Scientist: The target is the MalT-like TPR region domain-containing protein from Methanosphaerula palustris, or possibly one domain of it: MILQVLGDRNGVMVCLKEQERICREFGNVEGLAYSLWGQMTIFEYQGRRTEASHTIEEALSLATKGDYTPLKAEIREMKEQFWL

The starting nanobody, numbered sequentially along its chain, is: QVQLQESGGGLVQAGGSLRLSCAASGRISSNFAMGWFRQAPGKEREFVTAISWSDGSTNYADSVKGRFTISRDNAKNTAYLQMNSLKPEDTAVYYCAGLFILRGLGIQLPHYWGQGTQVTVSS

This is the structural model for those sequences.
């Protein structure tokens, strides 16, 4: 089931931060990049562009180091979408 | 920034049909879905349907399954909502939305909103 969240995104951010923590602990580079990507979208929605930019740049760096070409392309697409 | 332009709302008799359109002013990333929410007077805004921009997979609220069909035209950056067998209970302001897809969490976050269009279904 896919959940559409209309309201307060703080709960979603808590989930993304937990995903980040777990992925860093277990070395899941792809999962980590996805969690940072999600956090970036919330920062961008909130108008927090510096935080969004830092977060997406870390995600791109991770995808580049791991040579995850499809993930790199997705991240670059999102940077263009949000003008970051 | 992407802007969403909605069209197609109006007044229709129960049992009738309407087709809504939602055109994006700029490119929509494959990481998004496009869809509709609706808000009836005195009620909270609720999810109606969405279509993934990348693979075309769809999701529908139970109340509209079998009556509503969402589709997309990626070349025109446009989503369409065909509403058939309309009921007075479908009366609401319909809001087009661009939803960011949080992969791995099963969550879609509305990020872009249209202005809303009134759909009124009379007896």
């Amino acid at each position: 089931m896919i959940l559409q969240v209309l309201g307060d995104r703080n709960g979603v951010m808590v989930c993304l931060k937990e995903q980040e923590r777990i992925c860093r602990e277990f070395g899941n580079v792809e999962g980590l990049a996805y969690s940072l990507w999600g956090q970036m979208t919330i920062f961008e929605y909130q108008g927090r562009r510096t935080e969004a930019s830092h977060t997406i740049e870390e995600a791109l760096s991770l995808a580049t180091k791991g040579d995850y070409t499809p993930l790199k392309a997705e991240i670059r697409e999102m940077k263009e979408q949000f003008w970051l | 920034q992407v802007q969403l332009q909605e069209s197609g709302g109006g007044l229709v008799q129960a049992g009738g049909s309407l087709r809504l359109s939602c055109a994006a002013s700029g490119r929509i990333s494959s990481n998004f879905a496009m869809g509709w929410f609706r808000q009836a007077p005195g009620k909270e805004r609720e999810f109606v349907t969405a279509i993934s921009w990348s693979d075309g997979s769809t999701n529908y609220a139970d109340s509209v399954k079998g009556r509503f069909t969402i589709s997309r035209d990626n070349a025109k950056n446009t989503a369409y909502l065909q509403m058939n067998s309309l009921k007075p209970e479908d009366t609401a302001v319909y809001y087009c939305a661009g939803l960011f897809i949080l992969r791995g969490l099963g969550i879609q976050l509305p990020h872009y909103w249209g202005q809303g269009t009134q759909v009124t279904v009379s007896s």

All structures and binding effects here are computed, not measured.

Is the binder predicted to bind better with S29F/G106Y?

Colleague: No, far worse. In the starting design, CDR1's Ser29 touches target Glu77 and hydrogen-bonds through its backbone to Gln81, while CDR3's Gly106 pairs backbone to backbone with target Leu3. With both rings added, the model finds no reliable binding arrangement, so neither can be blamed individually.

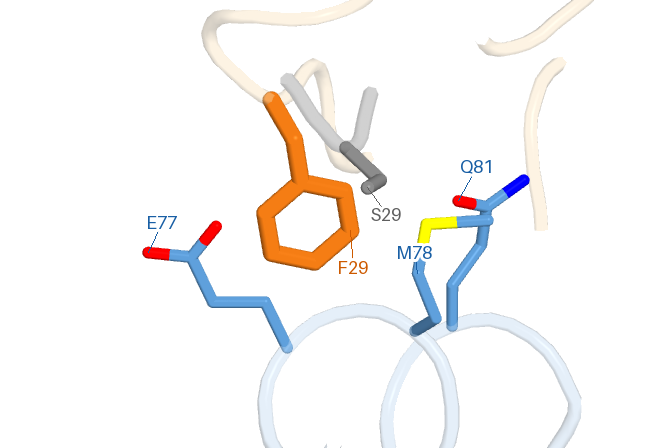
S29F beside target Glu77, Met78 and Gln81, with the old side chain gray, the new one orange and target residues blue. The close-ups each come from a single predicted structure, whose polar contacts are dashed; the discussion ignores those that don't recur across predictions.

Scientist: Were the binder to carry L102N/Q108L, both in CDR3, how would it fare?

Colleague: Likely better, and this mutant becomes the parent sequence. Leu102 lay against target Gly38; Asn102 instead hydrogen-bonds to the backbone of target Tyr34 and rests on Trp37, so its amide may help anchor the loop. Leu108 gives up glutamine's hydrogen bonds to target Leu3, Gln4 and Val5 and only grazes them. Its contacts suggest no gain, but the mutations aren't tested separately.

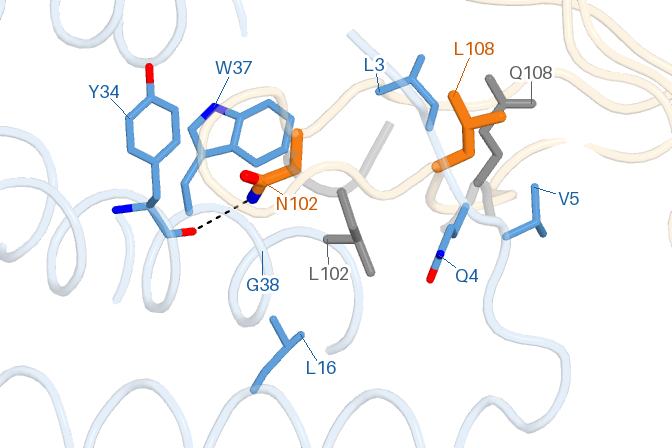
Q108L and L102N with target Leu3, Gln4, Val5, Tyr34, Trp37 and Gly38.

Scientist: Is S29F/H111Y predicted to improve on the parent sequence?

Colleague: No, it's roughly equal, so we don't keep it. Phe29 rests on target Glu77 and Gln81, which serine now only brushes. In CDR3, Tyr111 covers the same target residues as histidine: Thr41, Glu44, Yyr45's ring and Phe82. Binder Arg27 loses a hydrogen bond to target Gln81, perhaps offsetting the added packing.

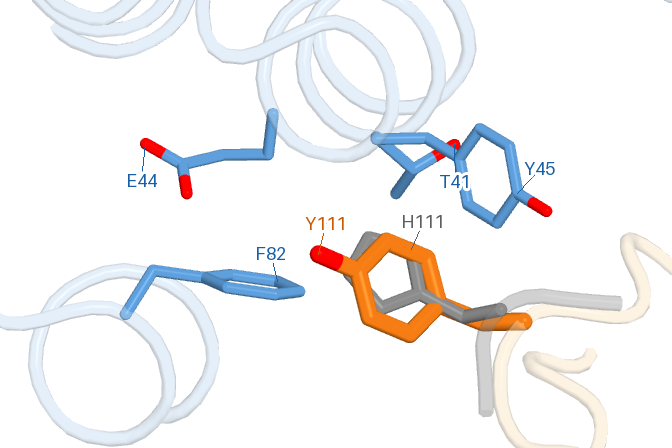
H111Y among target Thr41, Glu44, Tyr45 and Phe82.

Scientist: Does N31R/I107L favour or disfavour binding?

Colleague: It strongly disfavours predicted binding. CDR1's Asn31 sits against target Trp37 and Glu74, and CDR3's Ile107 scarcely reaches target Leu3 and Leu16. Arginine might pair with the glutamate, or be too long for the space, but the mutant has no dependable placement to inspect.

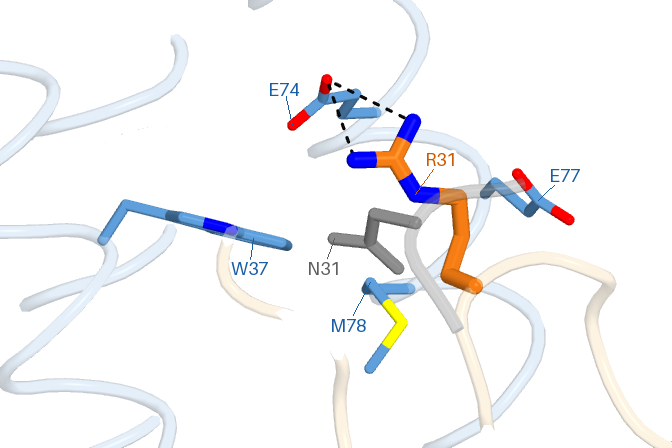
N31R near target Trp37, Glu74, Glu77 and Met78.

Scientist: Does the model expect better binding with S29F/G106Y/I107L/H111Y?

Colleague: Yes, better, and all four carry forward. Phe29 again lies on target Glu77 and Gln81. Tyr111 keeps histidine's packing and adds a hydrogen bond from its backbone to target Arg9. Where glycine and isoleucine made little contact, Tyr106 leans on target Met1 and pairs with the backbone of Gln4, while Leu107 meets Gln4 and Cys15.

S29F/H111Y alone was neutral, which points to the additions at 106 and 107, perhaps through a closer hold on the target's N-terminal loop. Each appeared in a much poorer mutant, so context evidently matters.

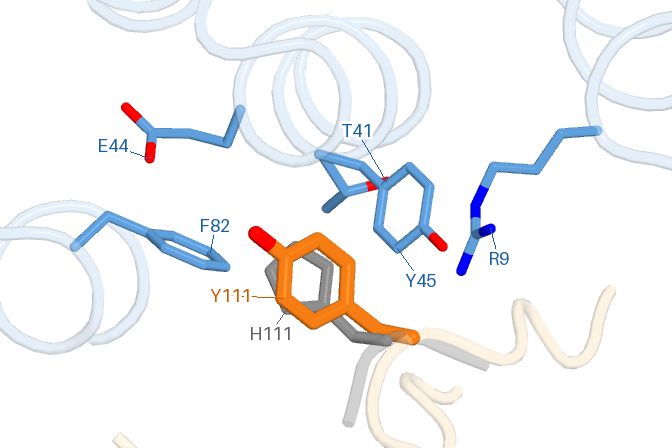
H111Y with target Arg9, Thr41, Glu44, Tyr45 and Phe82.

Scientist: How would a binder carrying F100G/N102T/L107Y/Y112W compare?

Colleague: Likely far worse than the parent sequence, with no credible complex. CDR3's Phe100 spans target Trp37, Thr41, Met78 and Phe82, and glycine would leave that largely hydrophobic patch uncovered. But the other mutations also put at risk Asn102's hydrogen bond, Leu107's packing and Tyr112's hydrogen bond to target Gln81.

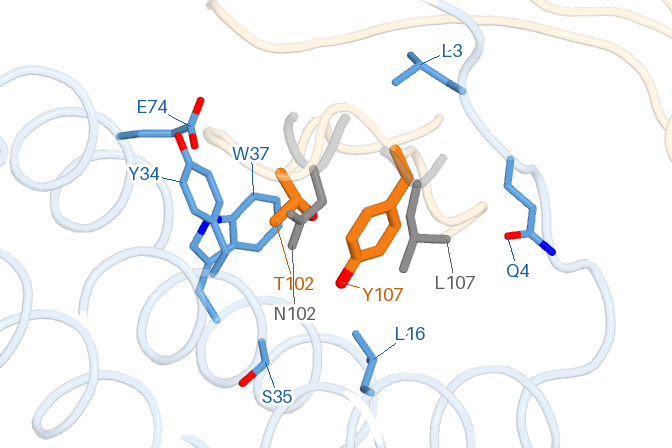
L107Y and N102T overlaid on the parent's pose, near target Gln4, Leu16, Tyr34 and Trp37.

Scientist: Would F29A/Y111F count as a predicted improvement?

Colleague: No, a large step backward, and the model can't place it with confidence. Alanine removes the ring lying on target Glu77 and Gln81. Phenylalanine at 111 removes only a hydroxyl, from a residue beside polar target Thr41 and Glu44. Either loss could matter.

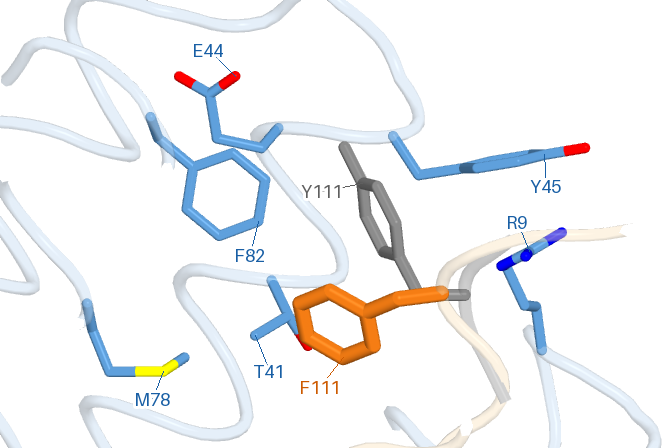
Y111F overlaid on the parent's pose, near target Thr41, Glu44, Tyr45 and Phe82.

Scientist: What does L105A/Y106Q do for binding?

Colleague: It's predicted neither to help nor to hurt, and the parent sequence stays. Ala105 loses most of leucine's contact with target Gln19, Tyr34 and Ser35. Gln106 lets go of target Met1 but keeps the backbone pairing with Gln4, and binder Leu107 gains target Leu16. Neither large side chain at this part of CDR3 seems indispensable.

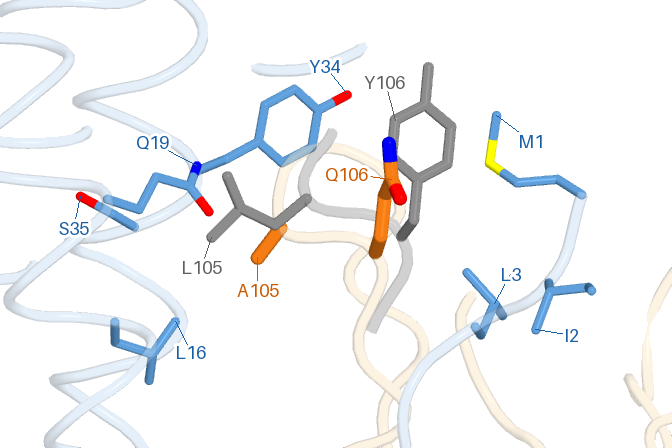
L105A and Y106Q with target Met1, Leu3, Leu16, Gln19, Tyr34 and Ser35.

Scientist: Is predicted binding better with F100L/L109D?

Colleague: No, far worse, with no convincing arrangement. Leucine offers less surface than Phe100 to the target's Trp37 and Met78 patch. Leu109, also in CDR3, lightly touches target Val12, Trp37, Gly38 and Thr41; aspartate would bring a charge into mostly nonpolar surroundings. Both are plausible costs.

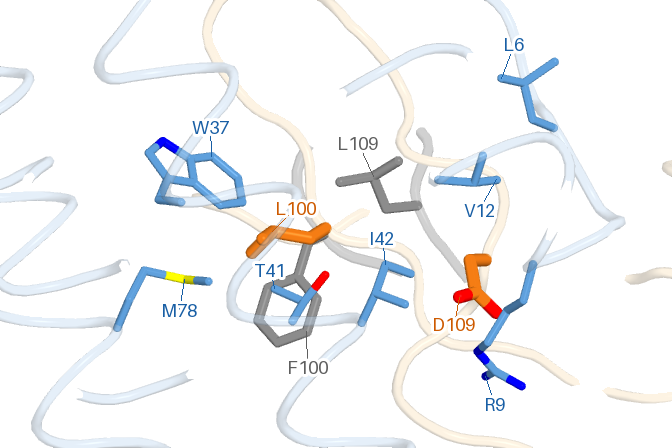
F100L and L109D overlaid on the parent's pose, near target Val12, Trp37, Thr41, Ile42 and Met78.

Scientist: How would the binder fare with F29R/L105N?

Colleague: Likely far worse. Arg29 forms a salt bridge with target Glu77 and still touches Gln81, but Asn105 abandons leucine's contacts and just skims target Leu16. The binder shifts, losing the salt bridge from its Arg27 to target Glu80 and a hydrogen bond from Ser30's backbone to Glu77. A new charge pair needn't repay disruption elsewhere.

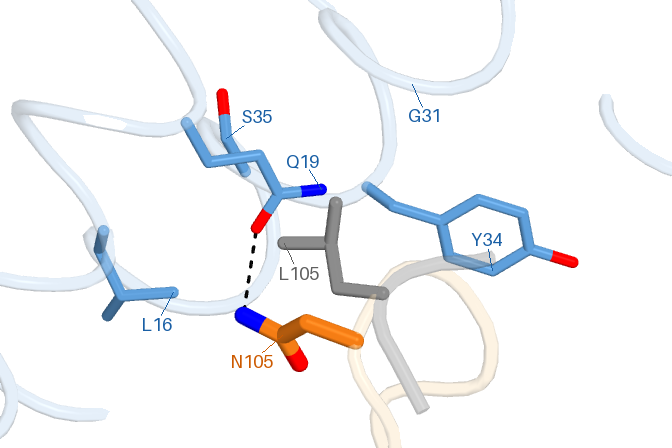
L105N near target Leu16, Gln19, Tyr34 and Ser35.

Scientist: Is F29S/R103P/Y106G/Y111H expected to be an advance?

Colleague: No, a big step backward. Three mutations restore starting residues. Ser29, Gly106 and His111 hydrogen-bond to target Gln81, Gln4 and Glu44 respectively, but their packing on Glu77, Met1 and Thr41 goes, as does the bond to Arg9. In CDR3, Pro103 trades arginine's salt bridge with target Glu74 for contact with Tyr34 and Trp37. Lost packing, lost charge pairing and a stiffer loop could all contribute.

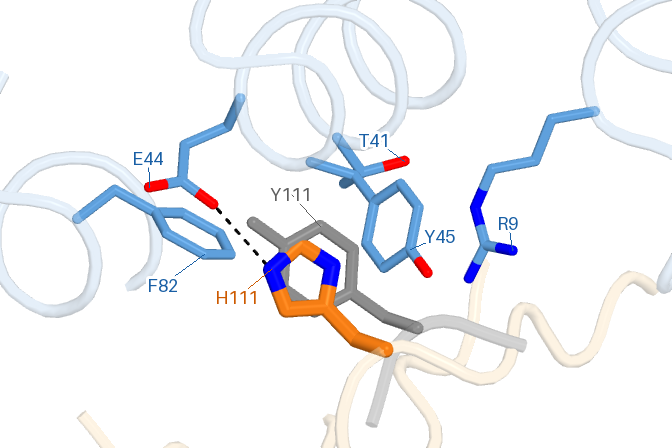
Y111H among target Arg9, Thr41, Glu44, Tyr45 and Phe82.

Scientist: Does F29L/G104Y/L109Q/Y111L help or hinder?

Colleague: It greatly hinders predicted binding, leaving no trustworthy complex. The binder loses its rings at 29 and 111 and gains a polar amide near target Val12. Its Gly104, just beside target Tyr34, becomes bulky and less flexible. The effects can't be disentangled.

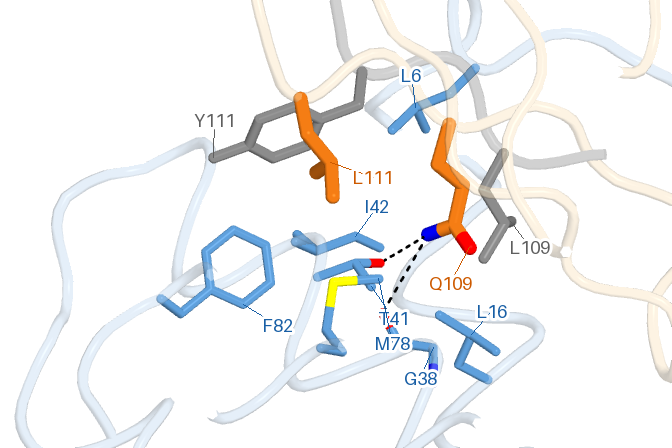
Y111L and L109Q near target Gly38, Thr41, Ile42, Met78 and Phe82.

Scientist: Should the binder do better with S30L/Y106I?

Colleague: No, it's predicted to do far worse, and its position is unresolved. CDR1's Ser30 hydrogen-bonds to target Glu77 through both backbone and side chain, and leucine has no hydroxyl to offer. Glutamine was tolerated at 106, so losing the ring seems an insufficient explanation, though branched isoleucine might disturb the pairing with target Gln4.

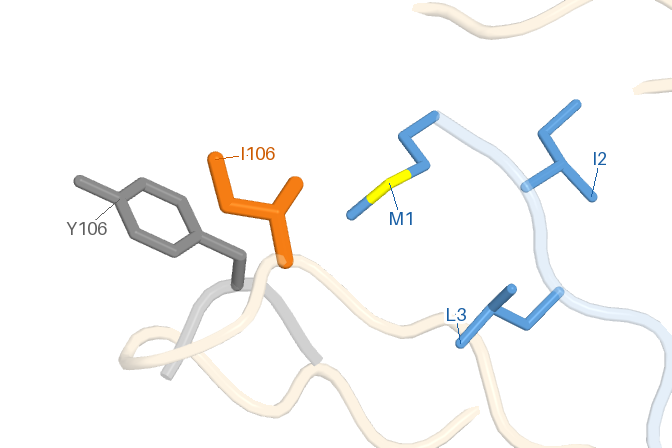
Y106I beside target Met1, Ile2 and Leu3.

Scientist: Where would F29S/F100D/Y106G/Y111Q stand against the parent sequence?

Colleague: Likely far below it, without a reliable fit. Four aromatic side chains go at once, including those on target Gln81, Met1 and Tyr45. Asp100 would also put a charge against target Trp37, Met78 and Phe82, where shedding its water is probably costly.

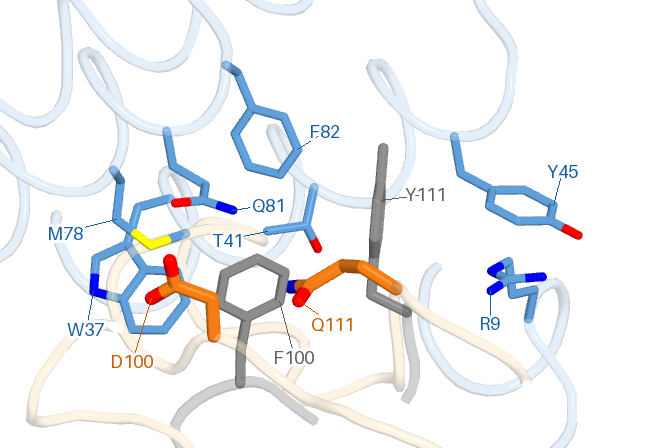
Y111Q and F100D overlaid on the parent's pose, near target Trp37, Thr41, Tyr45, Met78 and Phe82.

Scientist: Is L105T/Y112K a predicted improvement?

Colleague: No, a major setback. Thr105 touches target Leu16 and Tyr34 but leaves Gln19 and Ser35. At the end of CDR3, Lys112 loses tyrosine's hydrogen bond to target Gln81 and finds no lasting partner. Binder Phe100 also slips off target Phe82, and Tyr111 off Thr41 and Tyr45. That wider loosening may matter most.

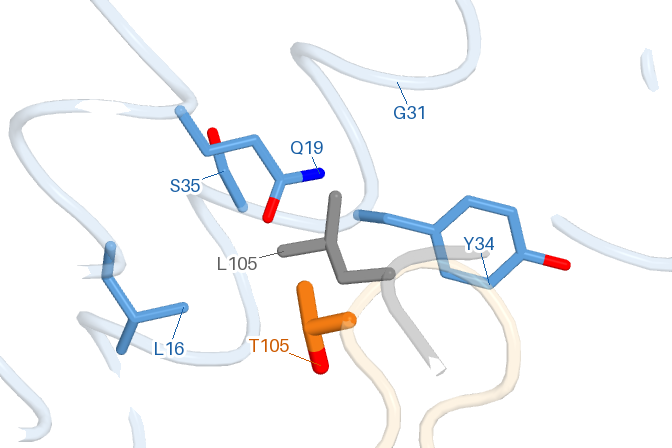
L105T near target Leu16, Gln19, Tyr34 and Ser35.

Scientist: Which way does L105Y/Y112W move binding?

Colleague: It's predicted to disfavour it heavily. Both side chains grow: tyrosine may crowd target Gln19, Tyr34 and Ser35, and tryptophan can't reproduce the hydroxyl of Tyr112 near target Gln81. With no secure model of the complex, these remain guesses.

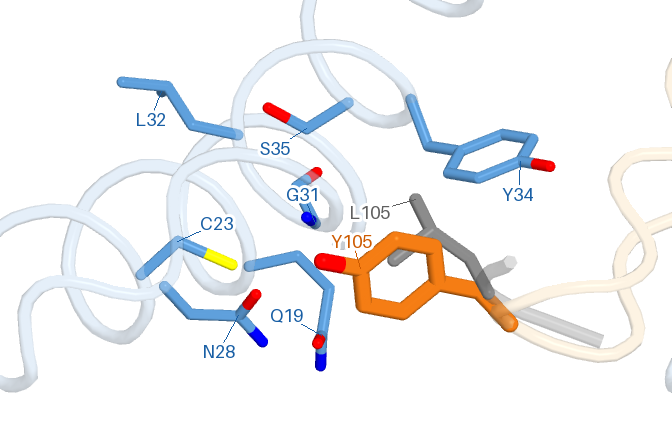
L105Y overlaid on the parent's pose, near target Gln19, Gly31, Tyr34 and Ser35.

Scientist: Is binding predicted to be better with R27H/L109I?

Colleague: Yes, better, making this the new parent sequence. In CDR1, His27 exchanges arginine's salt bridge with target Glu80 for a hydrogen bond to Glu77 and contact with Gln81. Ile109 settles against target Val12 and Gly38, which leucine only grazed, perhaps because its branching fits better. Binder Phe29 extends onto target Met78 and Phe82, and Gln1 also reaches Phe82, although Tyr112 loses its hydrogen bond. Closer packing may explain the gain, but neither mutation can claim it alone.

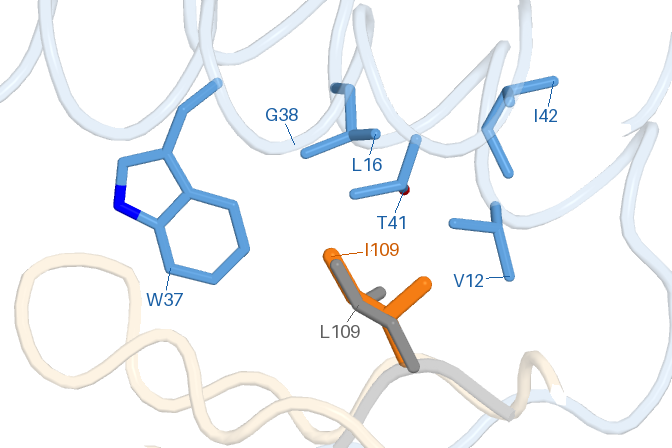
L109I among target Val12, Leu16, Trp37, Gly38, Thr41 and Ile42.

Scientist: Were the binder to carry F100I/G104F, how would it do?

Colleague: Likely far worse. Ile100 keeps target Met78 and Phe82 but no longer reaches Trp37 or Thr41. Phe104 makes fuller contact with target Tyr34 than glycine, and CDR3 gains some other contacts. Yet binder Gln1 and Phe29 leave target Phe82, and His27 loses its bond to Glu77. Being hydrophobic may not suffice at 100, though the bulk at 104 could also be responsible.

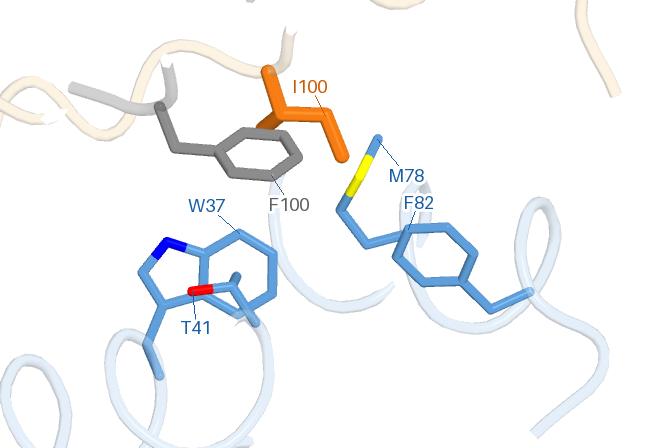
F100I with target Trp37, Thr41, Met78 and Phe82.

Scientist: Is G104T/L108P expected to improve on the parent sequence?

Colleague: No, it's a large step backward, with no confident placement. By now Leu108 lies on target Leu3 and Val5 and pairs with the backbone of Gln4. Proline lacks a backbone NH and could break that pairing, while threonine may restrict a bend that Gly104 allows.

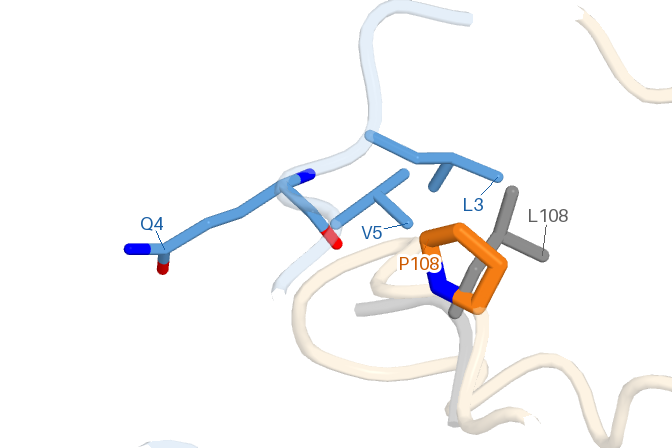
L108P overlaid on the parent's pose, beside target Leu3, Gln4 and Val5.

Scientist: Which design comes out best overall?

Colleague: The one carrying R27H/S29F/L102N/G106Y/I107L/Q108L/L109I/H111Y. It's predicted to bind far better than the start, with a confidently modelled interface. Its sequence is: QVQLQESGGGLVQAGGSLRLSCAASGHIFSNFAMGWFRQAPGKEREFVTAISWSDGSTNYADSVKGRFTISRDNAKNTAYLQMNSLKPEDTAVYYCAGLFINRGLYLLIPYYWGQGTQVTVSS

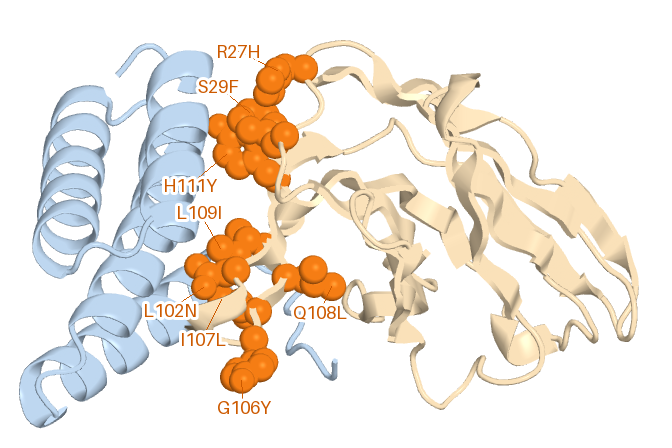
The whole final complex, with the target pale blue, the binder pale orange and side chains that differ from the start as orange spheres.

Scientist: So what does this target want from a binder?

Colleague: The predictions favour aromatic cover on its helices: binder Phe100 across target Trp37, Thr41, Met78 and Phe82, Phe29 over Glu77, Met78, Gln81 and Phe82, and Tyr111 against Thr41, Tyr45 and Phe82. Around these, they favour short hydrogen-bonding side chains, with His27 and Ser30 facing target Glu77 and Asn102 facing the backbone of Tyr34.

At the target's N-terminal loop, they favour backbone pairing from binder positions 106 and 108 to Gln4, supported by leucines at 107 and 108, with Ile109 on target Val12 and Gly38. The side chains at 105 and 106 have some latitude, since alanine and glutamine pass together, though other replacements appear in poor mutants.

Since the mutations always come in groups, the cautions are inferences. The predictions favour keeping Gly104, Ser30 and Tyr112, and avoiding a smaller or charged residue at 100, a polar one at 109, proline at 108, and arginine at 29 or 31 simply because a target glutamate lies nearby.